# Side-chain swaps in a nanobody against a KIB1-4 beta-propeller protein

The target is a KIB1-4 beta-propeller domain-containing protein from the Brassicaceae, and the sequence here may cover just one domain. The binder is a nanobody (VHH). All structures and binding outcomes below come from computation, not from measurement.

Target sequence: MQRSTTLESAKAMHSTLIQRPKTGSPLLMLSSEKDGCRCNSVYNPEDGRVYEPKSDFSGYRFLGSSGKWFLVVDSRMKLYIIDVFSEKRIELPPLESFKGSLFKILRDGEENVKHMQMADNDPFRDEFPHAAEDLRGRLWVEDKNGNYVVVWQFEKNQFLGFCRTGDDHYREIPTQLEVQRELRGLYDMVLKGYNLYVFATREFIRHLDLSGQDEDGFKDVSEKHRLPMWMPRLTMKERC

Starting nanobody: EVQLVESGGGLVQAGGSLRLSCVASGITLSNRALAWYRQPPGNERDWVATIAKYGTYYADSVKGRFTVSRDNAKNTLYLQMNSLEPEDTATYYCWDFRAEIWGQGTLVTVSS

Predicted complex (target, then binder):
Amino acid sequence: MQRSTTLESAKAMHSTLIQRPKTGSPLLMLSSEKDGCRCNSVYNPEDGRVYEPKSDFSGYRFLGSSGKWFLVVDSRMKLYIIDVFSEKRIELPPLESFKGSLFKILRDGEENVKHMQMADNDPFRDEFPHAAEDLRGRLWVEDKNGNYVVVWQFEKNQFLGFCRTGDDHYREIPTQLEVQRELRGLYDMVLKGYNLYVFATREFIRHLDLSGQDEDGFKDVSEKHRLPMWMPRLTMKERC
Amino acid sequence: EVQLVESGGGLVQAGGSLRLSCVASGITLSNRALAWYRQPPGNERDWVATIAKYGTYYADSVKGRFTVSRDNAKNTLYLQMNSLEPEDTATYYCWDFRAEIWGQGTLVTVSS
Repeated sequence: MQRSTTLESAKAMHSTLIQRPKTGSPLLMLSSEKDGCRCNSVYNPEDGRVYEPKSDFSGYRFLGSSGKWFLVVDSRMKLYIIDVFSEKRIELPPLESFKGSLFKILRDGEENVKHMQMADNDPFRDEFPHAAEDLRGRLWVEDKNGNYVVVWQFEKNQFLGFCRTGDDHYREIPTQLEVQRELRGLYDMVLKGYNLYVFATREFIRHLDLSGQDEDGFKDVSEKHRLPMWMPRLTMKERC
Repeated sequence: EVQLVESGGGLVQAGGSLRLSCVASGITLSNRALAWYRQPPGNERDWVATIAKYGTYYADSVKGRFTVSRDNAKNTLYLQMNSLEPEDTATYYCWDFRAEIWGQGTLVTVSS
């Protein structure tokens, strides 16, 4: 009946409960349900092991990862970077701190936000509500110093928001308005360090450096925007 | 405190030109969407032009005659109005999208 202080699971504690994965590869969050409880586990693809975090993180929706760090959103549309093993948590700027050109973000009740778009003849005409499930994101955290980049989008893909370590607000990356017509869109994106690759269409990519020191915070550093002809979307899917 | 102060209005003959200014304090105008509106006597306020971070936009009635611009060093928004017509007579306001703040306006009268 009584729990031993030696932890009869001393082996298990060494191998299961207290062991942290040591990897540069992204960890994967696994969700399961057993006996009416929602449980989260972390899979390390490099060693093939499953680890159990100490704390309950079921109140978060997981958007992405970088090494041991996860980008998450809670039910109030607040963003964090967390380490589920050390329990460190970095609070990111509120979404309404976003500083766009033709867009701004406001709270919409306790759990939601909305963005507003300035129309050409009615600046209050276009409002778009969002909840946590509409949010998508990418995270990069530098191993040595813990510096980070966060990029997020709403599912409707009108613009991107991003921030870096120490920012108190998000900056805009335009994807539709204020972008050259052939480069408009957001088919997919990949974040690698300070480099953001925006796949605007099947044929065009924008390579953005997010370490910019000017007001925009990013620069288009593409040598050319067209994707290589040898990688059509259909051919890539069918060759596997 | 955020304030927008318009100036440059006055009386001008049809066909003439005026340049309006909107000086901002308490905010930096760069990277913001700013607009000019006008209110003709006895009428509602109408949109005239917008300057955003990367582009400018104009009402059809002023396209080709009016130009909106921004001087970041002076924290000032401009409206260059050419080929003025009596129908352009109005009080002109600048407006900041992010703060939702209006200026007090400057009167433009175009005589025939």

Numbering runs sequentially along each chain and follows no antibody scheme. The site is mostly loops, with some strand. One part is largely hydrophobic, formed by target Leu102, Phe103, Met116, Met118 and Pro123, with Lys104 alongside. The other is acidic, around target Glu178, Glu215 and Asp216.

At the start, the binder meets the hydrophobic part with Trp95 and Phe97 of its CDR3 loop, helped by CDR2 and the framework. Binder Asn31 in CDR1, and Lys53 and Tyr54 in CDR2, face the acidic part. Each trial alters the running best, initially this design.

## Trial 1: N31G and Y54W

Swapping N31G in CDR1 and Y54W in CDR2 gives a far poorer predicted binder. Beforehand, binder Asn31 hydrogen-bonds to target Glu215, and binder Tyr54 rests against target Glu178. Glycine has no amide side chain to keep that bond, but the variant cannot be placed reliably, so neither swap can be singled out. The starting design stays.

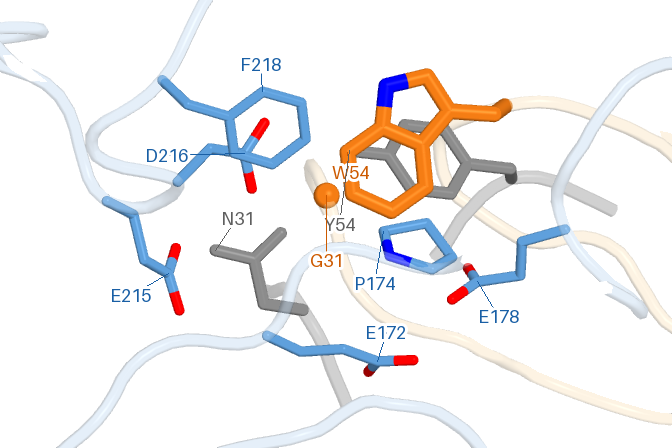
Y54W and N31G near target Glu178, Glu215 and Asp216, with old side chains gray, new ones orange and target residues blue. Each close-up shows one of several predicted models, with close polar atoms joined by dashes; the text goes by what most predictions agree on, which may be fewer bonds.

## Trial 2: S30G, K53R, Y54W and G55I

With S30G in CDR1 and K53R, Y54W and G55I in CDR2, the predicted effect is strongly positive. All four enter the running best.

Binder Trp54 keeps the tyrosine's contacts with target Glu178, spreads onto target Ser101, Glu172, Pro174 and Phe218, and hydrogen-bonds to Asp216. An indole offers a broad face and an NH donor, which plausibly suits this mix of rings and acids. Binder Arg53 retains the lysine's salt bridge to target Asp216 and adds hydrogen bonds to the target backbone at Lys99 and Glu215.

Binder Ile55 lies against target Glu178 and bonds to it through the backbone, where glycine only grazed it. S30G gives up a marginal touch on target Glu215. The credit belongs to the group, especially as Y54W also appears in trial 1.

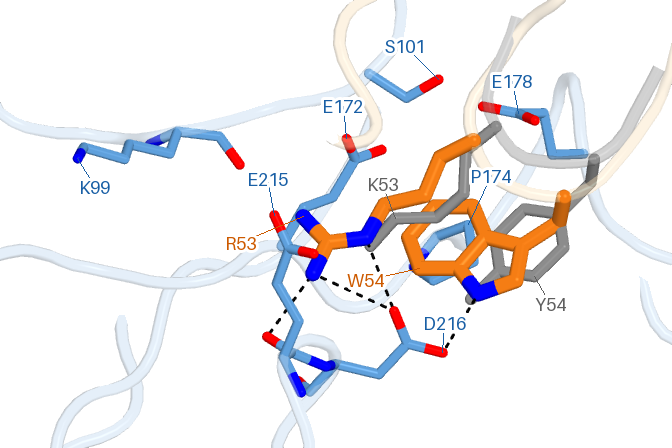
Y54W and K53R among target Ser101, Glu172, Pro174, Glu178, Glu215 and Asp216.

## Trial 3: N31Q, A33R, A52V and R98K

The combination of N31Q, A33R, A52V and R98K, spanning all three CDRs, is computed to be highly unfavorable. In the running best, binder Ala33 and Ala52 lie near target Leu102, so larger residues may crowd it. The hydrogen bonds from binder Asn31 to target Glu215 and from binder Arg98 to the backbone of target Gly100 are also at stake. No dependable pose emerges to test these ideas, and the swaps are dropped.

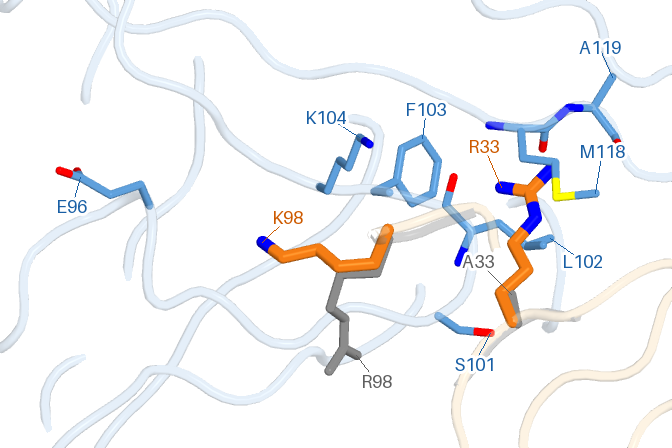
R98K and A33R, overlaid on the earlier pose, near target Ser101, Leu102, Lys104 and Met118.

## Trial 4: N31G, R53K, W54Y and Y57M

Carrying N31G and the CDR2 swaps R53K, W54Y and Y57M, the nanobody is predicted to bind worse. It shifts on the target, and binder Gly31 and Lys53 make no lasting contact. Binder Tyr54 meets target Glu178, Val179 and Gln180 in place of the tryptophan's wider patch. Binder Met57 only brushes target Ala119, whereas the tyrosine touched target Leu102, Asp120 and Leu177. A looser hold on the acidic loops is a likely cause. The running best is unchanged.

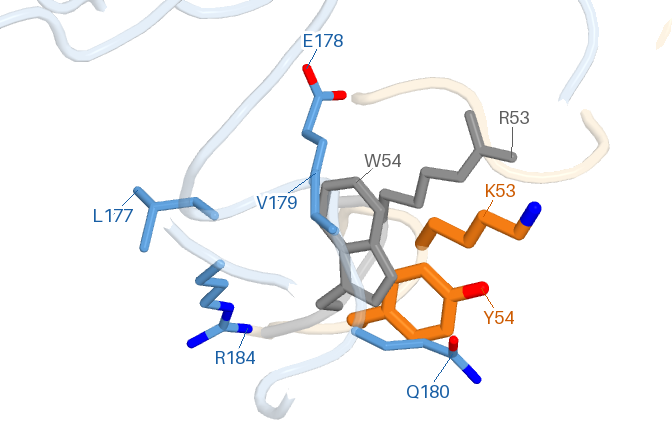
W54Y and R53K, with the old binder overlaid on the new pose, near target Glu178, Val179 and Gln180.

## Trial 5: R53H and F97L

R53H in CDR2 and F97L in CDR3 have a strongly negative predicted effect, and neither is kept. Histidine is shorter than arginine and mostly neutral, so it probably cannot keep the salt bridge to target Asp216. Leucine offers less surface than binder Phe97, which lies across the target's hydrophobic patch. Both explanations are inferences, since the variant's placement is uncertain.

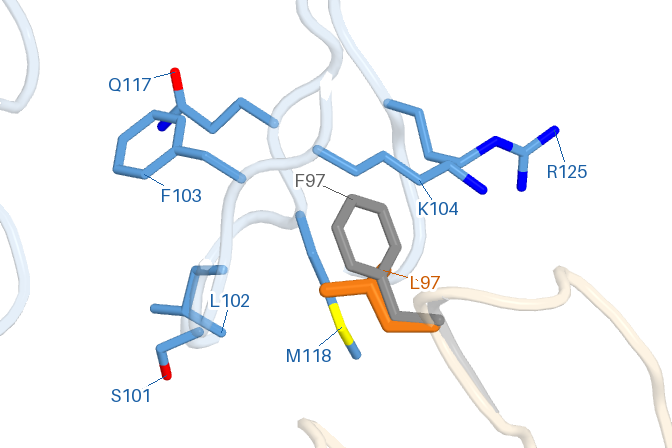
F97L, overlaid on the earlier pose, beside target Leu102, Phe103, Lys104 and Met118.

## Trial 6: A52N and W54H

The CDR2 pair A52N and W54H makes a much poorer predicted binder. Binder Asn52 keeps the alanine's contact with target Leu102 and adds a hydrogen bond to target Glu178. However, the small ring of binder His54 merely skims Glu178, the pose moves, and binder Arg53 loses its backbone bonds to target Ser101 and Glu178. The new bond apparently cannot offset those losses, and the pair is discarded.

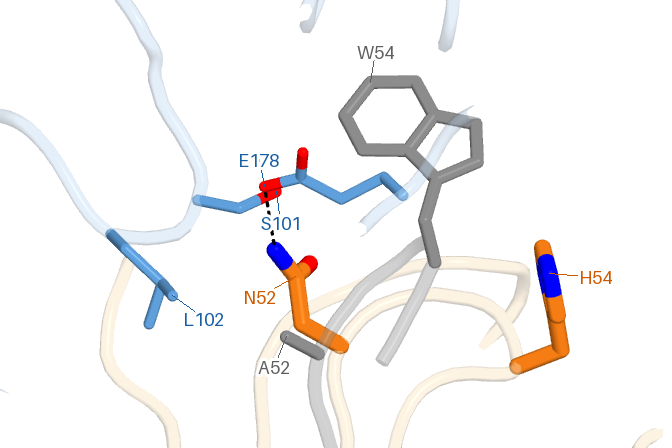
W54H and A52N, with the old binder overlaid on the new pose, near target Ser101, Leu102 and Glu178.

## Trial 7: Y57M and R98Q

Y57M in CDR2 and R98Q in CDR3 are computed to be favorable, and both join the running best. Binder Arg98 contacted target Lys99 and Gly100; Gln98 instead lies against target Lys104 and forms a backbone hydrogen bond with it. A neutral residue may sit more comfortably than a cation near these lysines. Binder Met57 trades the tyrosine's hydrogen bond to the backbone of target Leu177 for packing against that leucine, while binder Ile55 loses its backbone bond to target Glu178. Neither swap is tested alone.

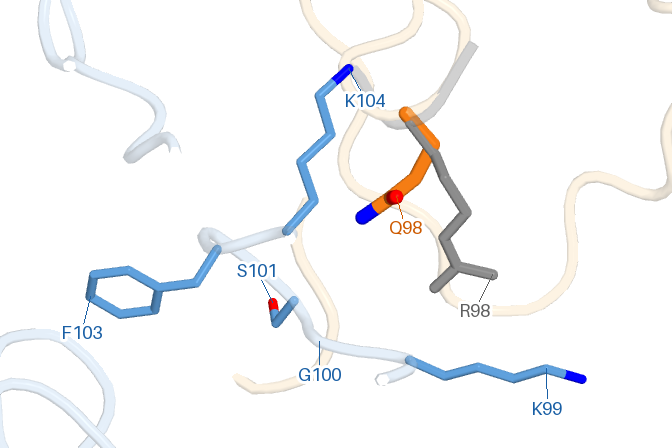
R98Q beside target Lys99, Gly100 and Lys104.

## Trial 8: R53K, W54Y, I55G and Q98R

After R53K, W54Y, I55G and Q98R, all returns to starting residues, the design is predicted to bind far worse. These swaps remove the CDR2 side chains fitted against target Glu178 and Asp216, along with the glutamine beside target Lys104. With no trustworthy pose, the loss cannot be traced to particular contacts. The running best stands.

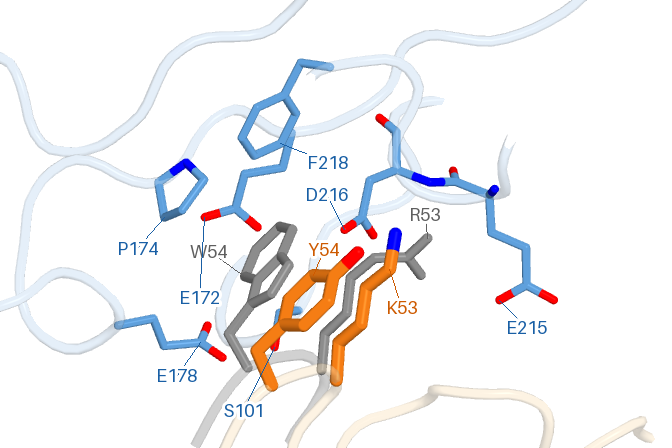
W54Y and R53K, overlaid on the earlier pose, near target Pro174, Glu178, Asp216 and Phe218.

## Trial 9: I55V and F97L

For I55V with F97L, the predicted effect is negative, so both are set aside. Binder Val55 touches target Glu178 as isoleucine did. Binder Leu97 still reaches target Leu102, Phe103 and Met118, but loses Met116, Gln117 and Lys104, including the backbone hydrogen bond. Binder Gln98 and Glu100 also stop packing against that lysine. This points toward the missing aromatic ring, although valine may contribute.

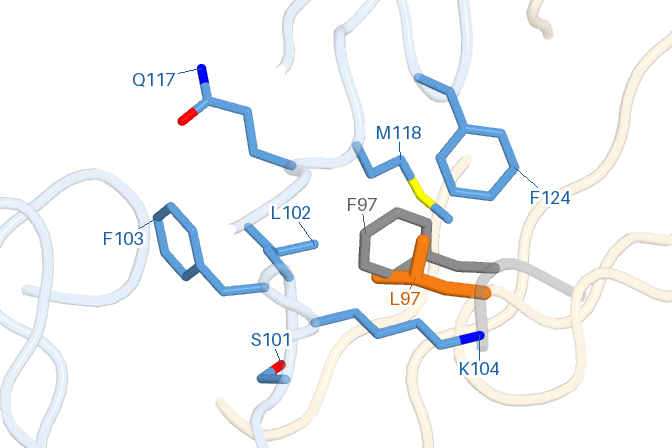
F97L among target Leu102, Phe103, Lys104, Gln117 and Met118.

## Trial 10: W54Y and W95N

W54Y in CDR2 with W95N in CDR3 is computed to be very unfavorable. Binder Tyr54 retains only target Glu178 from the tryptophan's patch. The small, polar binder Asn95 loses the contacts Trp95 made with target Met118 and Pro123. Binder Asn31 and Arg53 also lose their hydrogen bonds to target Glu215. Both parts of the interface seem to suffer, and nothing carries forward.

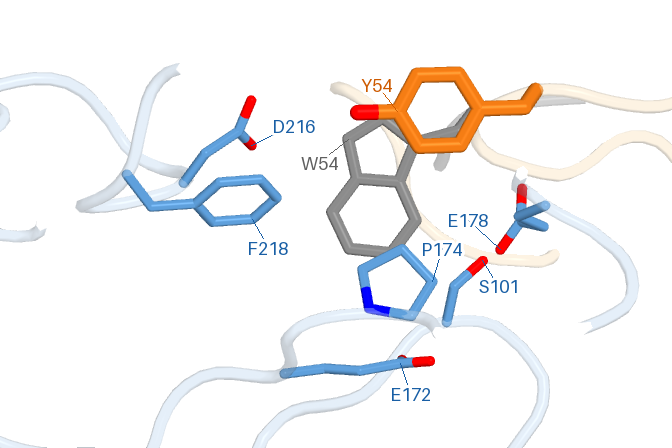
W54Y beside target Glu172, Pro174, Glu178, Asp216 and Phe218.

## Trial 11: I55K and F97W

Introducing I55K and F97W yields a far poorer predicted binder, leaving the running best in place. Lysine might seem a natural partner for target Glu178, which binder Ile55 touches, and tryptophan might seem to cover more hydrophobic surface than binder Phe97. Yet no convincing pose results. The larger ring may not fit, but there are no contacts to settle the cause.

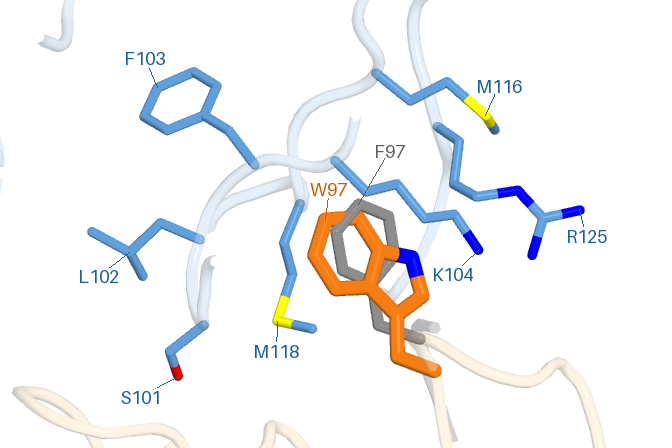
F97W near target Leu102, Phe103, Lys104, Met116 and Met118.

## Trial 12: T50S, R53V, I55L and E100W

The CDR2 swaps T50S, R53V and I55L, with E100W in CDR3, have a large negative predicted effect and are not retained. Binder Arg53 and Glu100 form salt bridges with target Asp216 and Lys104 respectively, which uncharged replacements cannot do. That may matter more than the milder changes to binder Thr50, against target Met118, and binder Ile55, though the variant lacks a reliable placement.

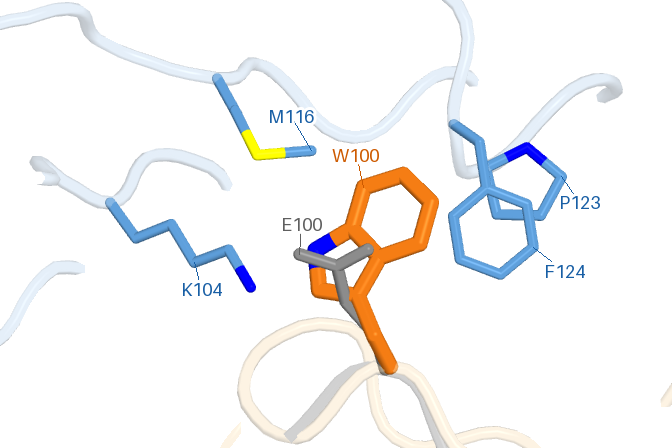
E100W, overlaid on the earlier pose, near target Lys104, Met116, Pro123 and Phe124.

## Trial 13: W54Y and F97L

With W54Y and F97L together, the nanobody is predicted to bind much worse. Binder Tyr54 holds only target Glu178, and binder Leu97 only target Lys104. Binder Asn31 moves its hydrogen bond from target Glu215 to Asp216, and a little packing appears elsewhere, apparently too little to replace the larger rings. The running best is retained.

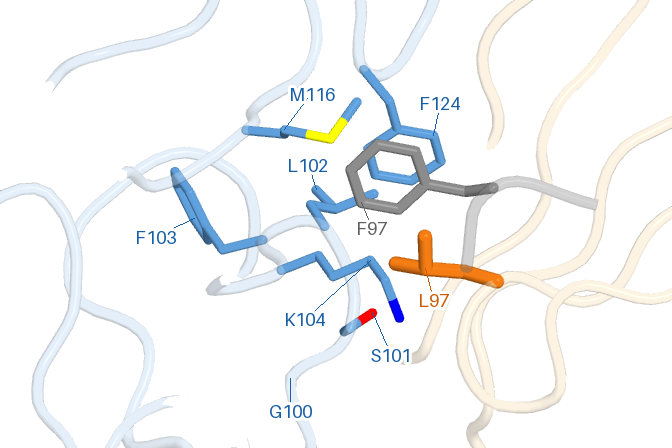
F97L beside target Leu102, Phe103, Lys104 and Met116.

## Trial 14: R53P and W95I

R53P with W95I is computed to be strongly unfavorable, and neither is adopted. Proline lacks both the charge that binder Arg53 offers target Asp216 and a backbone NH, and it may distort CDR2. Isoleucine presents less surface than binder Trp95 to target Met118 and Pro123. The modelled complex is too uncertain to separate these possibilities.

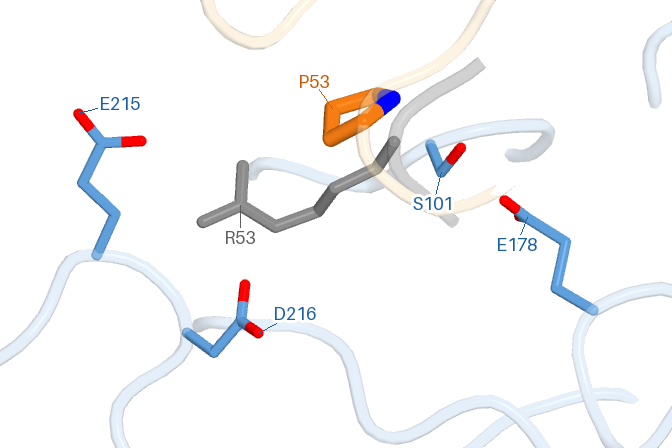
R53P, overlaid on the earlier pose, near target Ser101, Glu178, Glu215 and Asp216.

## The design with S30G, K53R, Y54W, G55I, Y57M and R98Q

The overall best comes from trial 7 and includes the swaps of trial 2. It is predicted to bind far better than the start, with moderate confidence in its modelled interface.

Final nanobody: EVQLVESGGGLVQAGGSLRLSCVASGITLGNRALAWYRQPPGNERDWVATIARWITMYADSVKGRFTVSRDNAKNTLYLQMNSLEPEDTATYYCWDFQAEIWGQGTLVTVSS

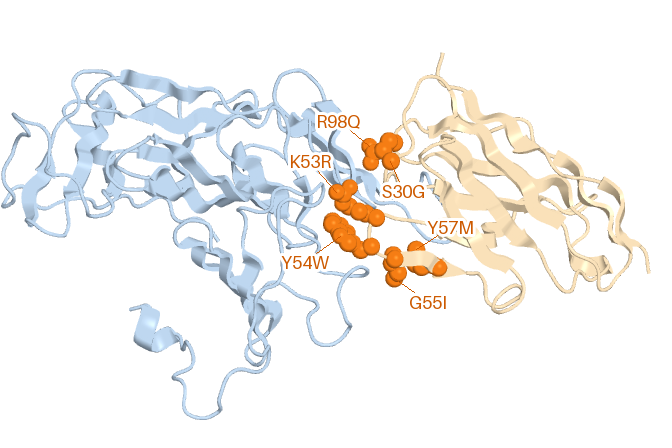
The whole final complex, with the target pale blue, the binder pale orange and side chains that differ from the start as orange spheres.

## What this target wants

At the target's acidic loops, the predictions favor a long cation at binder position 53 and a broad aromatic hydrogen-bond donor at 54. Binder Arg53 and Trp54 fill these roles, supported by Ile55 and Asn31.

On the hydrophobic side, they favor binder Trp95 and Phe97, with neutral Gln98 and acidic Glu100 beside target Lys104. Binder Met57, against target Leu177, is favored in combination with Gln98.

They disfavor designs that shrink the binder's rings at 54, 95 or 97, enlarge Phe97, Ala33 or Ala52, replace Asn31, or remove the salt bridges. Since every trial combines swaps, these preferences are firmer for the groups than for any single position.